Client: My target is the phosphatase KdsC from Saprospirales: MLKHSSFLDITTFIFDVDGVFTDSQVLVMENGDLLRSMNTRDGQAVKMALHAGYNIVIITKGLSEGVRKRFENLGVAHIYDKVDKKASAFEHFVRLKNISKKEVLYLGDDIPDLEIYPLSGISACPADGSFDNLNQADYICRLKGGMGCVREVIEKVMRIQGKWNF

My starting nanobody, numbered sequentially rather than by an antibody scheme, is: QVQLVESGGGSVQAGGSLRLSCAASGYWSDISTIAWFRQAPGKGDERVAVIVLTISRTNYADSVKGRFTISQDNAKNTVYLQMNSLKPEDTALYYCASNDFRSLSGNPYNWGQGTQVTVSS

In silico complex, binder last:
């Protein structure tokens, strides 16, 4: 049975990084640094959502000072990086902010994200997400990871709620 | 707003085949995915197949793998579900659903009305 919230109920976006904000590619440097490329239109959408009062949360198994600084510069205050279990970070955030899980849209592309899907109000997956994620997500994006899928879900929710203003 | 219309349902004997169609009207390019669901008597809904239209990726429930094939025809704005080697337990109301990029509906899914499939032993 399909059990999901309405887009009208969403107050909080929680995102993975790799395969969501990025296309899952890293440039592997000889010193061990892992560089990523991100979409500027996703960044604009994040800023607009924060300005409109939505929560934006990052949950990632990765660790990158550059990625953290990118999100901090966008105004993201809640960044869970180098997490072992994504569900623990998810539960910590919703308890901290005393919000209902039904208010959360979670966008993830790969198997570690599946543990969050049943906990969230709406689960979402980029067009090129793993087969397992495609089979379980409530909303499958038209756009791929790193190619605008973050903006797609933010803009969609905000338009439905009448908050996509500028 | 995209509208979905199913067709191709009917009665068939076990071992037979049917092909269901899910025709979309409106902006085909707004649709990211089409999925087929079924509801058997006394059971909940089951997602049996999904296709991501932009990249033509498919996935199937274990109950139908190897027997059902989902495909798309972009020229006809239609998704098909080819159902082979049908079993009595495949008897259900079959309906398609889409995720629509431009939809302002609060519901993630846009649903068709369904088409009945009955498989007799």
């Amino acid at each position: 049975m399909l059990k999901h919230s309405s887009f009208l109920d969403i107050t909080t976006f929680i995102f993975d990084v790799d395969g969501v904000f990025t296309d899952s590619q890293v440039l592997v440097m000889e010193n061990g640094d892992l560089l990523r490329s991100m979409n500027t239109r996703d960044g604009q959408a994040v800023k607009m959502a924060l300005h409109a009062g939505y929560n934006i949360v990052i949950i990632t198994k990765g660790l990158s000072e550059g990625v953290r600084k990118r999100f901090e510069n966008l105004g993201v205050a809640h960044i869970y990086d180098k997490v072992d279990k994504k569900a623990s970070a998810f539960e910590h955030f919703v308890r901290l902010k005393n919000i209902s899980k039904k208010e959360v849209l979670y966008l993830g592309d790969d198997i570690p994200d599946l543990e969050i899907y049943p906990l969230s109000g709406i689960s979402a997956c980029p067009a090129d997400g793993s087969f397992d994620n495609l089979n379980q997500a409530d909303y499958i994006c038209r756009l791929k990871g790193g190619m605008g899928c973050v903006r797609e879900v933010i803009e969609k929710v905000m338009r439905i709620q009448g908050k996509w203003n500028f | 707003q995209v509208q979905l219309v199913e067709s191709g349902g009917g009665s068939v004997q076990a071992g037979g085949s049917l092909r269901l169609s899910c025709a979309a009207s409106g902006y085909w390019s707004d649709i990211s995915t089409i999925a087929w669901f079924r509801q058997a008597p006394g059971k909940g809904d089951e997602r049996v197949a999904v296709i991501v239209l932009t990249i033509s990726r498919t996935n199937y429930a274990d109950s139908v793998k190897g027997r059902f094939t989902i495909s798309q025809d972009n020229a006809k704005n239609t998704v098909y579900l080819q159902m082979n080697s049908l079993k009595p337990e495949d008897t259900a109301l079959y309906y398609c659903a889409s995720n629509d990029f431009r939809s302002l509906s609060g519901n993630p899914y846009n649903w068709g009305q369904g088409t009945q499939v009955t498989v007799s032993s």

How does it sit?

Consultant: Every structure and binding outcome here is a computational estimate, not a measurement. The nanobody's CDR3 reaches target F7, D138 to I140, and the helix bearing K156. CDR1 meets target I140 and R142, CDR2 covers A127 to L134, and the framework touches L2 and the backbone around N135.

Client: Binder R57 in CDR2 hydrogen-bonds to the target backbone at D128 and G129 and rests against F131 and L134. Y109 in CDR3 touches target L2 and D138. How does R57I with Y109N look for binding?

Consultant: Very poor; predicted binding deteriorates sharply, with no reliable placement. Isoleucine cannot supply arginine's hydrogen bonds and asparagine lacks the ring, so either edit could be responsible.

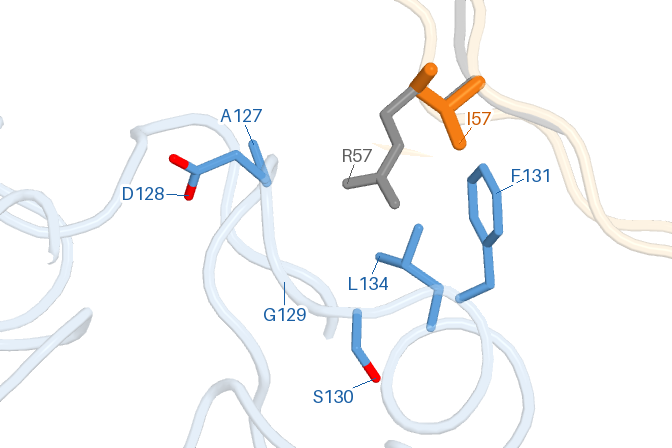
R57I laid onto the earlier pose near target D128, G129, F131 and L134, with the old side chain gray, the new orange and the target blue. Here and below, any dashes link polar atoms that lie close in one sampled model; the description keeps to bonds found in a majority of the models.

Client: In CDR3, S103 bonds through its backbone to target K156, and G106 to S6 and F7. Is the S103T, G106P mutant predicted to bind more strongly?

Consultant: No, it appears comparable. The K156 and F7 bonds persist, while proline trades the S6 bond for contact with target L8.

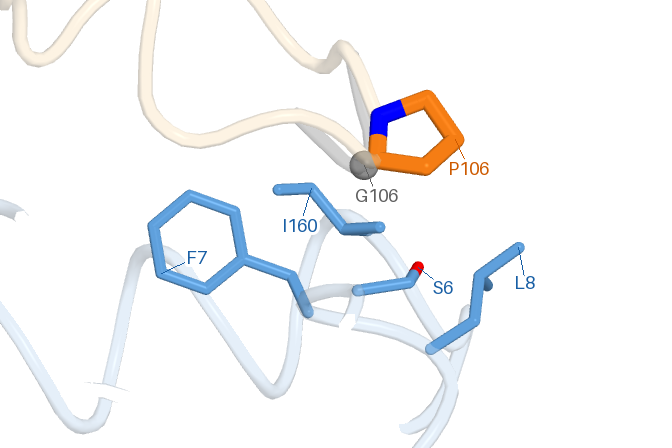
G106P beside target S6, F7, L8 and I160.

Client: T33 in CDR1 lies against target I140, and T54 in CDR2 grazes A127 and R142. Verdict on T33P with T54Y?

Consultant: Strongly detrimental in the prediction, with no trustworthy pose. Proline may distort the backbone, or tyrosine may crowd the interface.

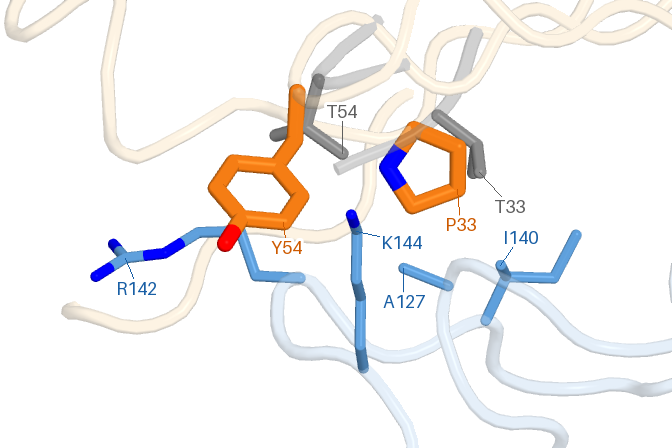
T33P and T54Y near target A127, I140, R142 and K144.

Client: The backbone of S29 in CDR1 bonds to target R142. How does S29D look?

Consultant: Unremarkable, with predicted binding unchanged. The backbone bond remains, and the acid gains no salt bridge to R142.

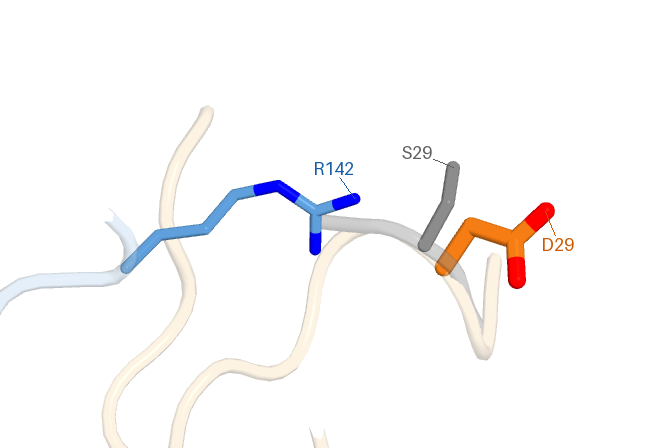
S29D beside target R142.

Client: Is T54S with R57A, trimming that light contact and the arginine over target D128 to L134, predicted to bind more strongly?

Consultant: No, it appears to bind more weakly. A57 retains only target F131, and binder R47 loses its bonds to L134 and A137. Removing arginine's reach and hydrogen bonds is the likelier cause, though not isolated.

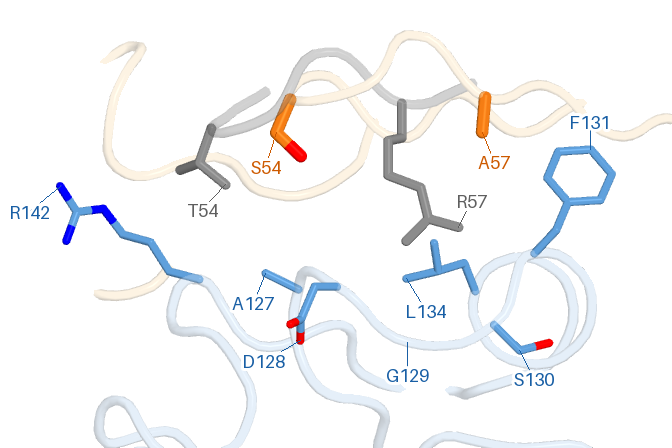
R57A and T54S near target A127 to F131, L134 and R142.

Client: S105 in CDR3 only brushes target F7 and I160. Verdict on S105V?

Consultant: Detrimental, as modelled. Valine brushes the same residues, and binder W111 loses target L2. The local contacts don't explain the decline.

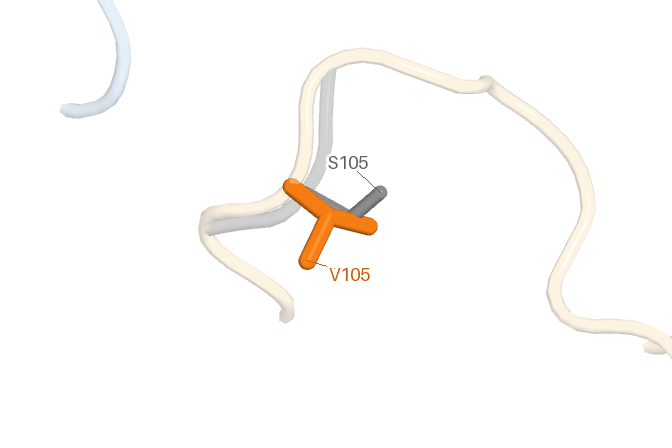
S105V, with no target residue close enough to be drawn.

Client: Back to R57, on the target's D128 loop, and Y109, against L2 and D138. How does R57P with Y109S look?

Consultant: Very poor; predicted binding falls steeply and no dependable pose emerges. Both long side chains are gone again, so their contributions cannot be separated.

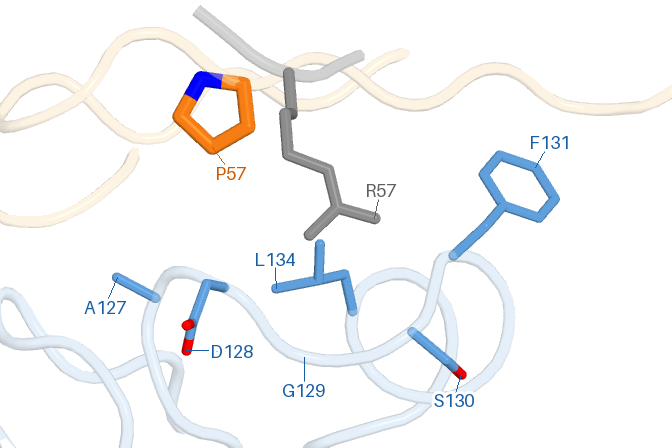
R57P near target D128, G129, F131 and L134.

Client: In CDR3, F101 contacts target R142 and E152 and bonds through its backbone to K156, while N107 skims H4 and F7. Is F101V with N107D predicted to bind more strongly?

Consultant: Yes, it appears to, and this mutant becomes the baseline. Valine keeps R142 and K156 but loses E152, and D107 still only skims. A smaller side chain may fit better among those charged residues, but neither edit can be credited alone.

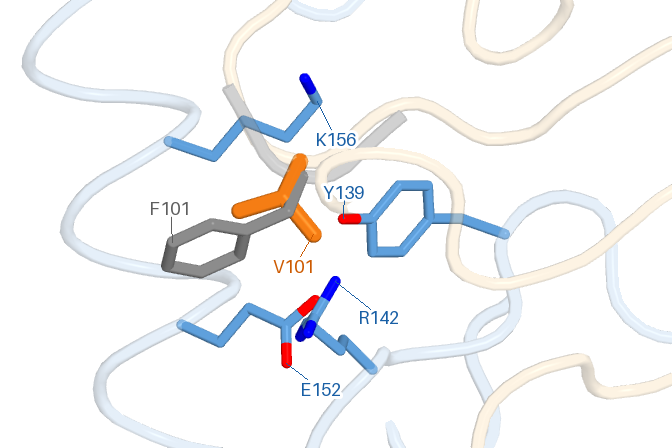
F101V among target Y139, R142, E152 and K156.

Client: Y109 now touches target L2, H4 and D138 and bonds to the A137 and D138 backbone. S105 remains near F7 and I160. Verdict on S105W with Y109K?

Consultant: Heavily detrimental by prediction, with no credible placement. Tryptophan may be too bulky at 105, or lysine a poor substitute for the ring.

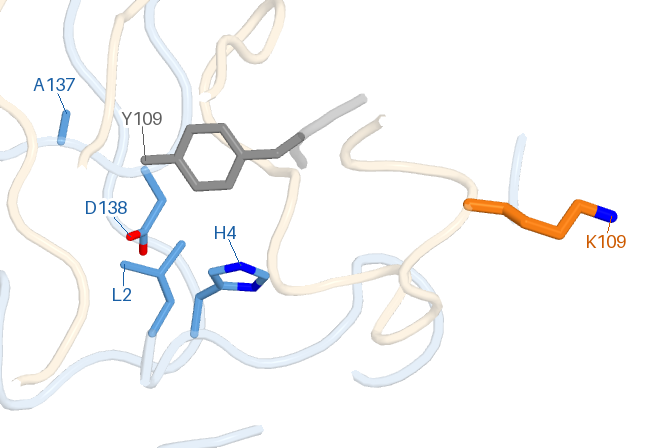
Y109K laid onto the earlier pose near target L2, H4, A137 and D138.

Client: T33 still rests on target I140. How does T33A look?

Consultant: Promising: predicted binding improves, making this the baseline. Alanine keeps I140, and binder I55 picks up target D128. A methyl group probably suits that hydrophobic neighbour without needing threonine's hydroxyl.

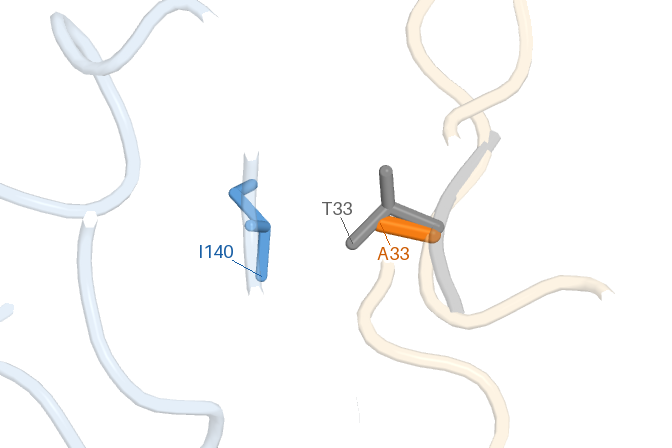
T33A beside target I140.

Client: T54 grazes target A127 and R142, while Y109 touches H4 and D138 and bonds to the A137 and D138 backbone. Is T54S with Y109W predicted to bind more strongly?

Consultant: Yes, it appears stronger, and both edits join the baseline. Tryptophan lies against D138 and bonds to its backbone, while serine just skims R142. Binder V50 gains target L134, N59 bonds to N135, and V101 reaches E152. The larger ring may reseat the interface, although serine could contribute.

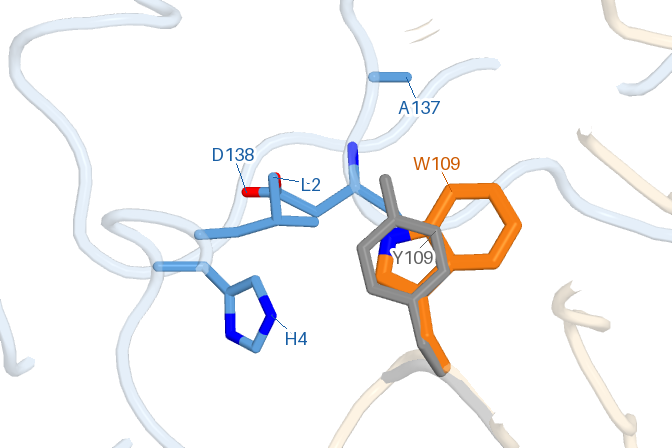
Y109W near target L2, H4, A137 and D138.

Client: R102 in CDR3 hardly reaches target K156. Verdict on R102W?

Consultant: Neutral, as computed. Tryptophan settles against target E155 and R159, but the added contact brings no evident benefit.

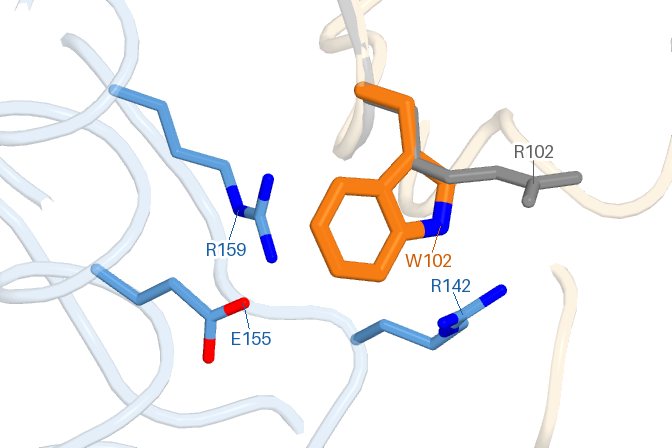
R102W near target R142, E155 and R159.

Client: N99 in CDR3 bonds to the target backbone at D138 and I140 and touches Y139. V101 meets R142, E152 and K156. How does N99L with V101W look?

Consultant: Very poor; predicted binding deteriorates greatly. Leucine touches Y139 and I140 but loses the bonds. Tryptophan spreads over E152, E155 and K156, bonding to the E152 backbone but leaving R142. Unpaired target backbone groups, excess bulk or both may be the cost.

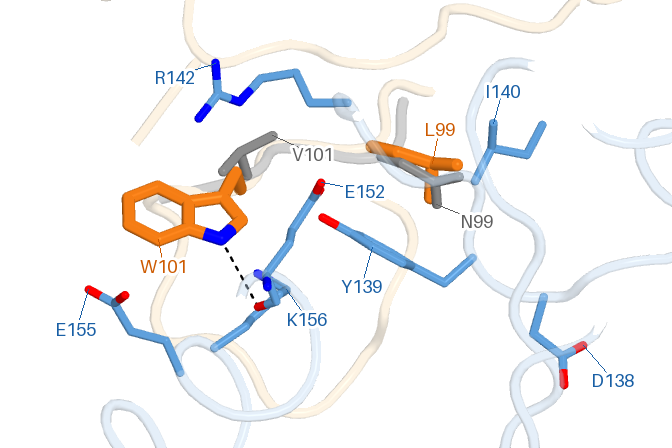
V101W and N99L near target D138 to I140, R142, E152, E155 and K156.

Client: A33 sits against target I140. Is A33P predicted to bind more strongly?

Consultant: No, it appears far weaker. Proline still touches I140, but binder V50 and N59 lose contacts with target L134 and N135. Its constrained backbone probably disturbs the fit, which could also explain the T33P mutant.

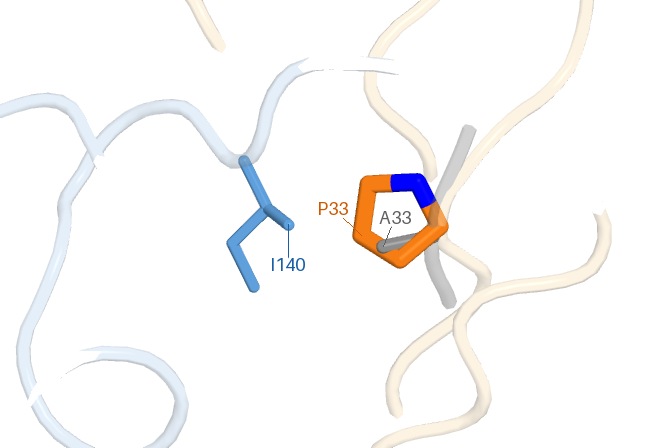
A33P beside target I140.

Client: R102 grazes target K156, and P108 in CDR3 nestles against H4, F7, I122 and D138. Verdict on R102S with P108K?

Consultant: Neutral in the prediction. Serine makes no lasting contact. Lysine forms a salt bridge with D138 and bonds to the L2 and G121 backbone, but binder S103 and D107 lose their bonds to K156 and H4. Gains and losses may cancel.

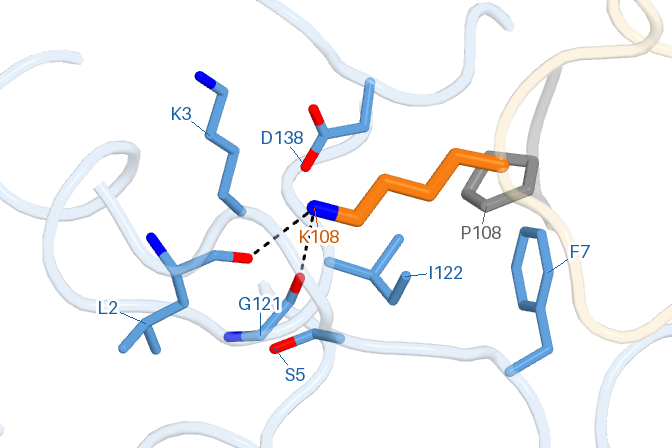
P108K among target L2, S5, F7, G121, I122 and D138.

Client: S32 in CDR1 bonds to the target's I140 backbone and touches C141 and R142. V52 in CDR2 contacts A127, L134 and I140. How does S32V with V52I look?

Consultant: Very poor, with a large predicted loss of binding. V32 keeps its neighbours but loses the bond, I52 leaves A127, and binder A33 and V50 lose I140 and L134. The missing hydroxyl or crowding could be responsible.

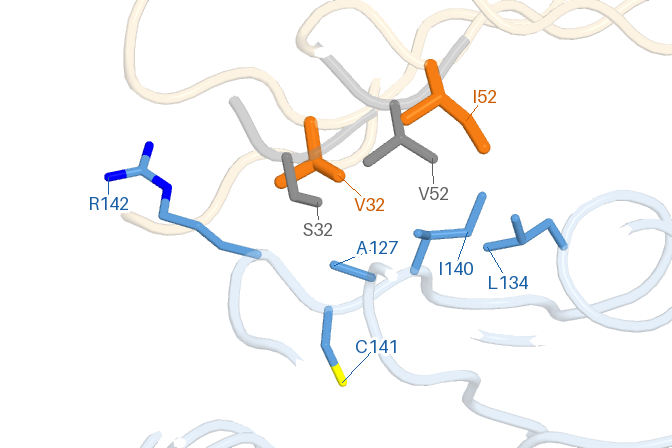
S32V and V52I near target A127, L134 and I140 to R142.

Client: Which design is best overall?

Consultant: The one carrying T33A, T54S, F101V, N107D and Y109W. It has a confidently modelled interface and is predicted to bind far better than the start: QVQLVESGGGSVQAGGSLRLSCAASGYWSDISAIAWFRQAPGKGDERVAVIVLSISRTNYADSVKGRFTISQDNAKNTVYLQMNSLKPEDTALYYCASNDVRSLSGDPWNWGQGTQVTVSS

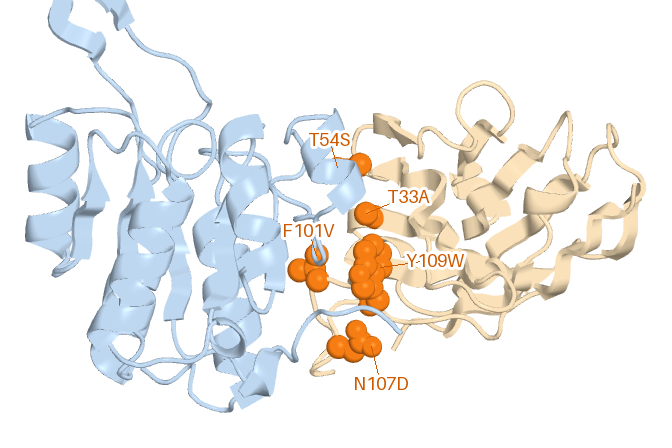
The final complex, with the target pale blue, the binder pale orange and side chains that differ from the start as orange spheres.

Client: What does this target want from a binder?

Consultant: The predictions favor polar side chains that pair with its backbone: binder S32 and N99 along target D138 to I140, R57 at A127 and G129, and R47 around L134 to A137. They favor alanine at binder 33 against I140, compact hydrophobic residues at 52 and 101, and a large aromatic at 109 against D138. Apart from 33, these preferences rest on paired edits or persistent contacts. Binder 29, 102, 103, 106 and 108 tolerate the substitutions tried. The predictions argue against proline at 33, enlarging S105, and trading the hydrogen bonds at 32, 57 or 99 for hydrophobic contact.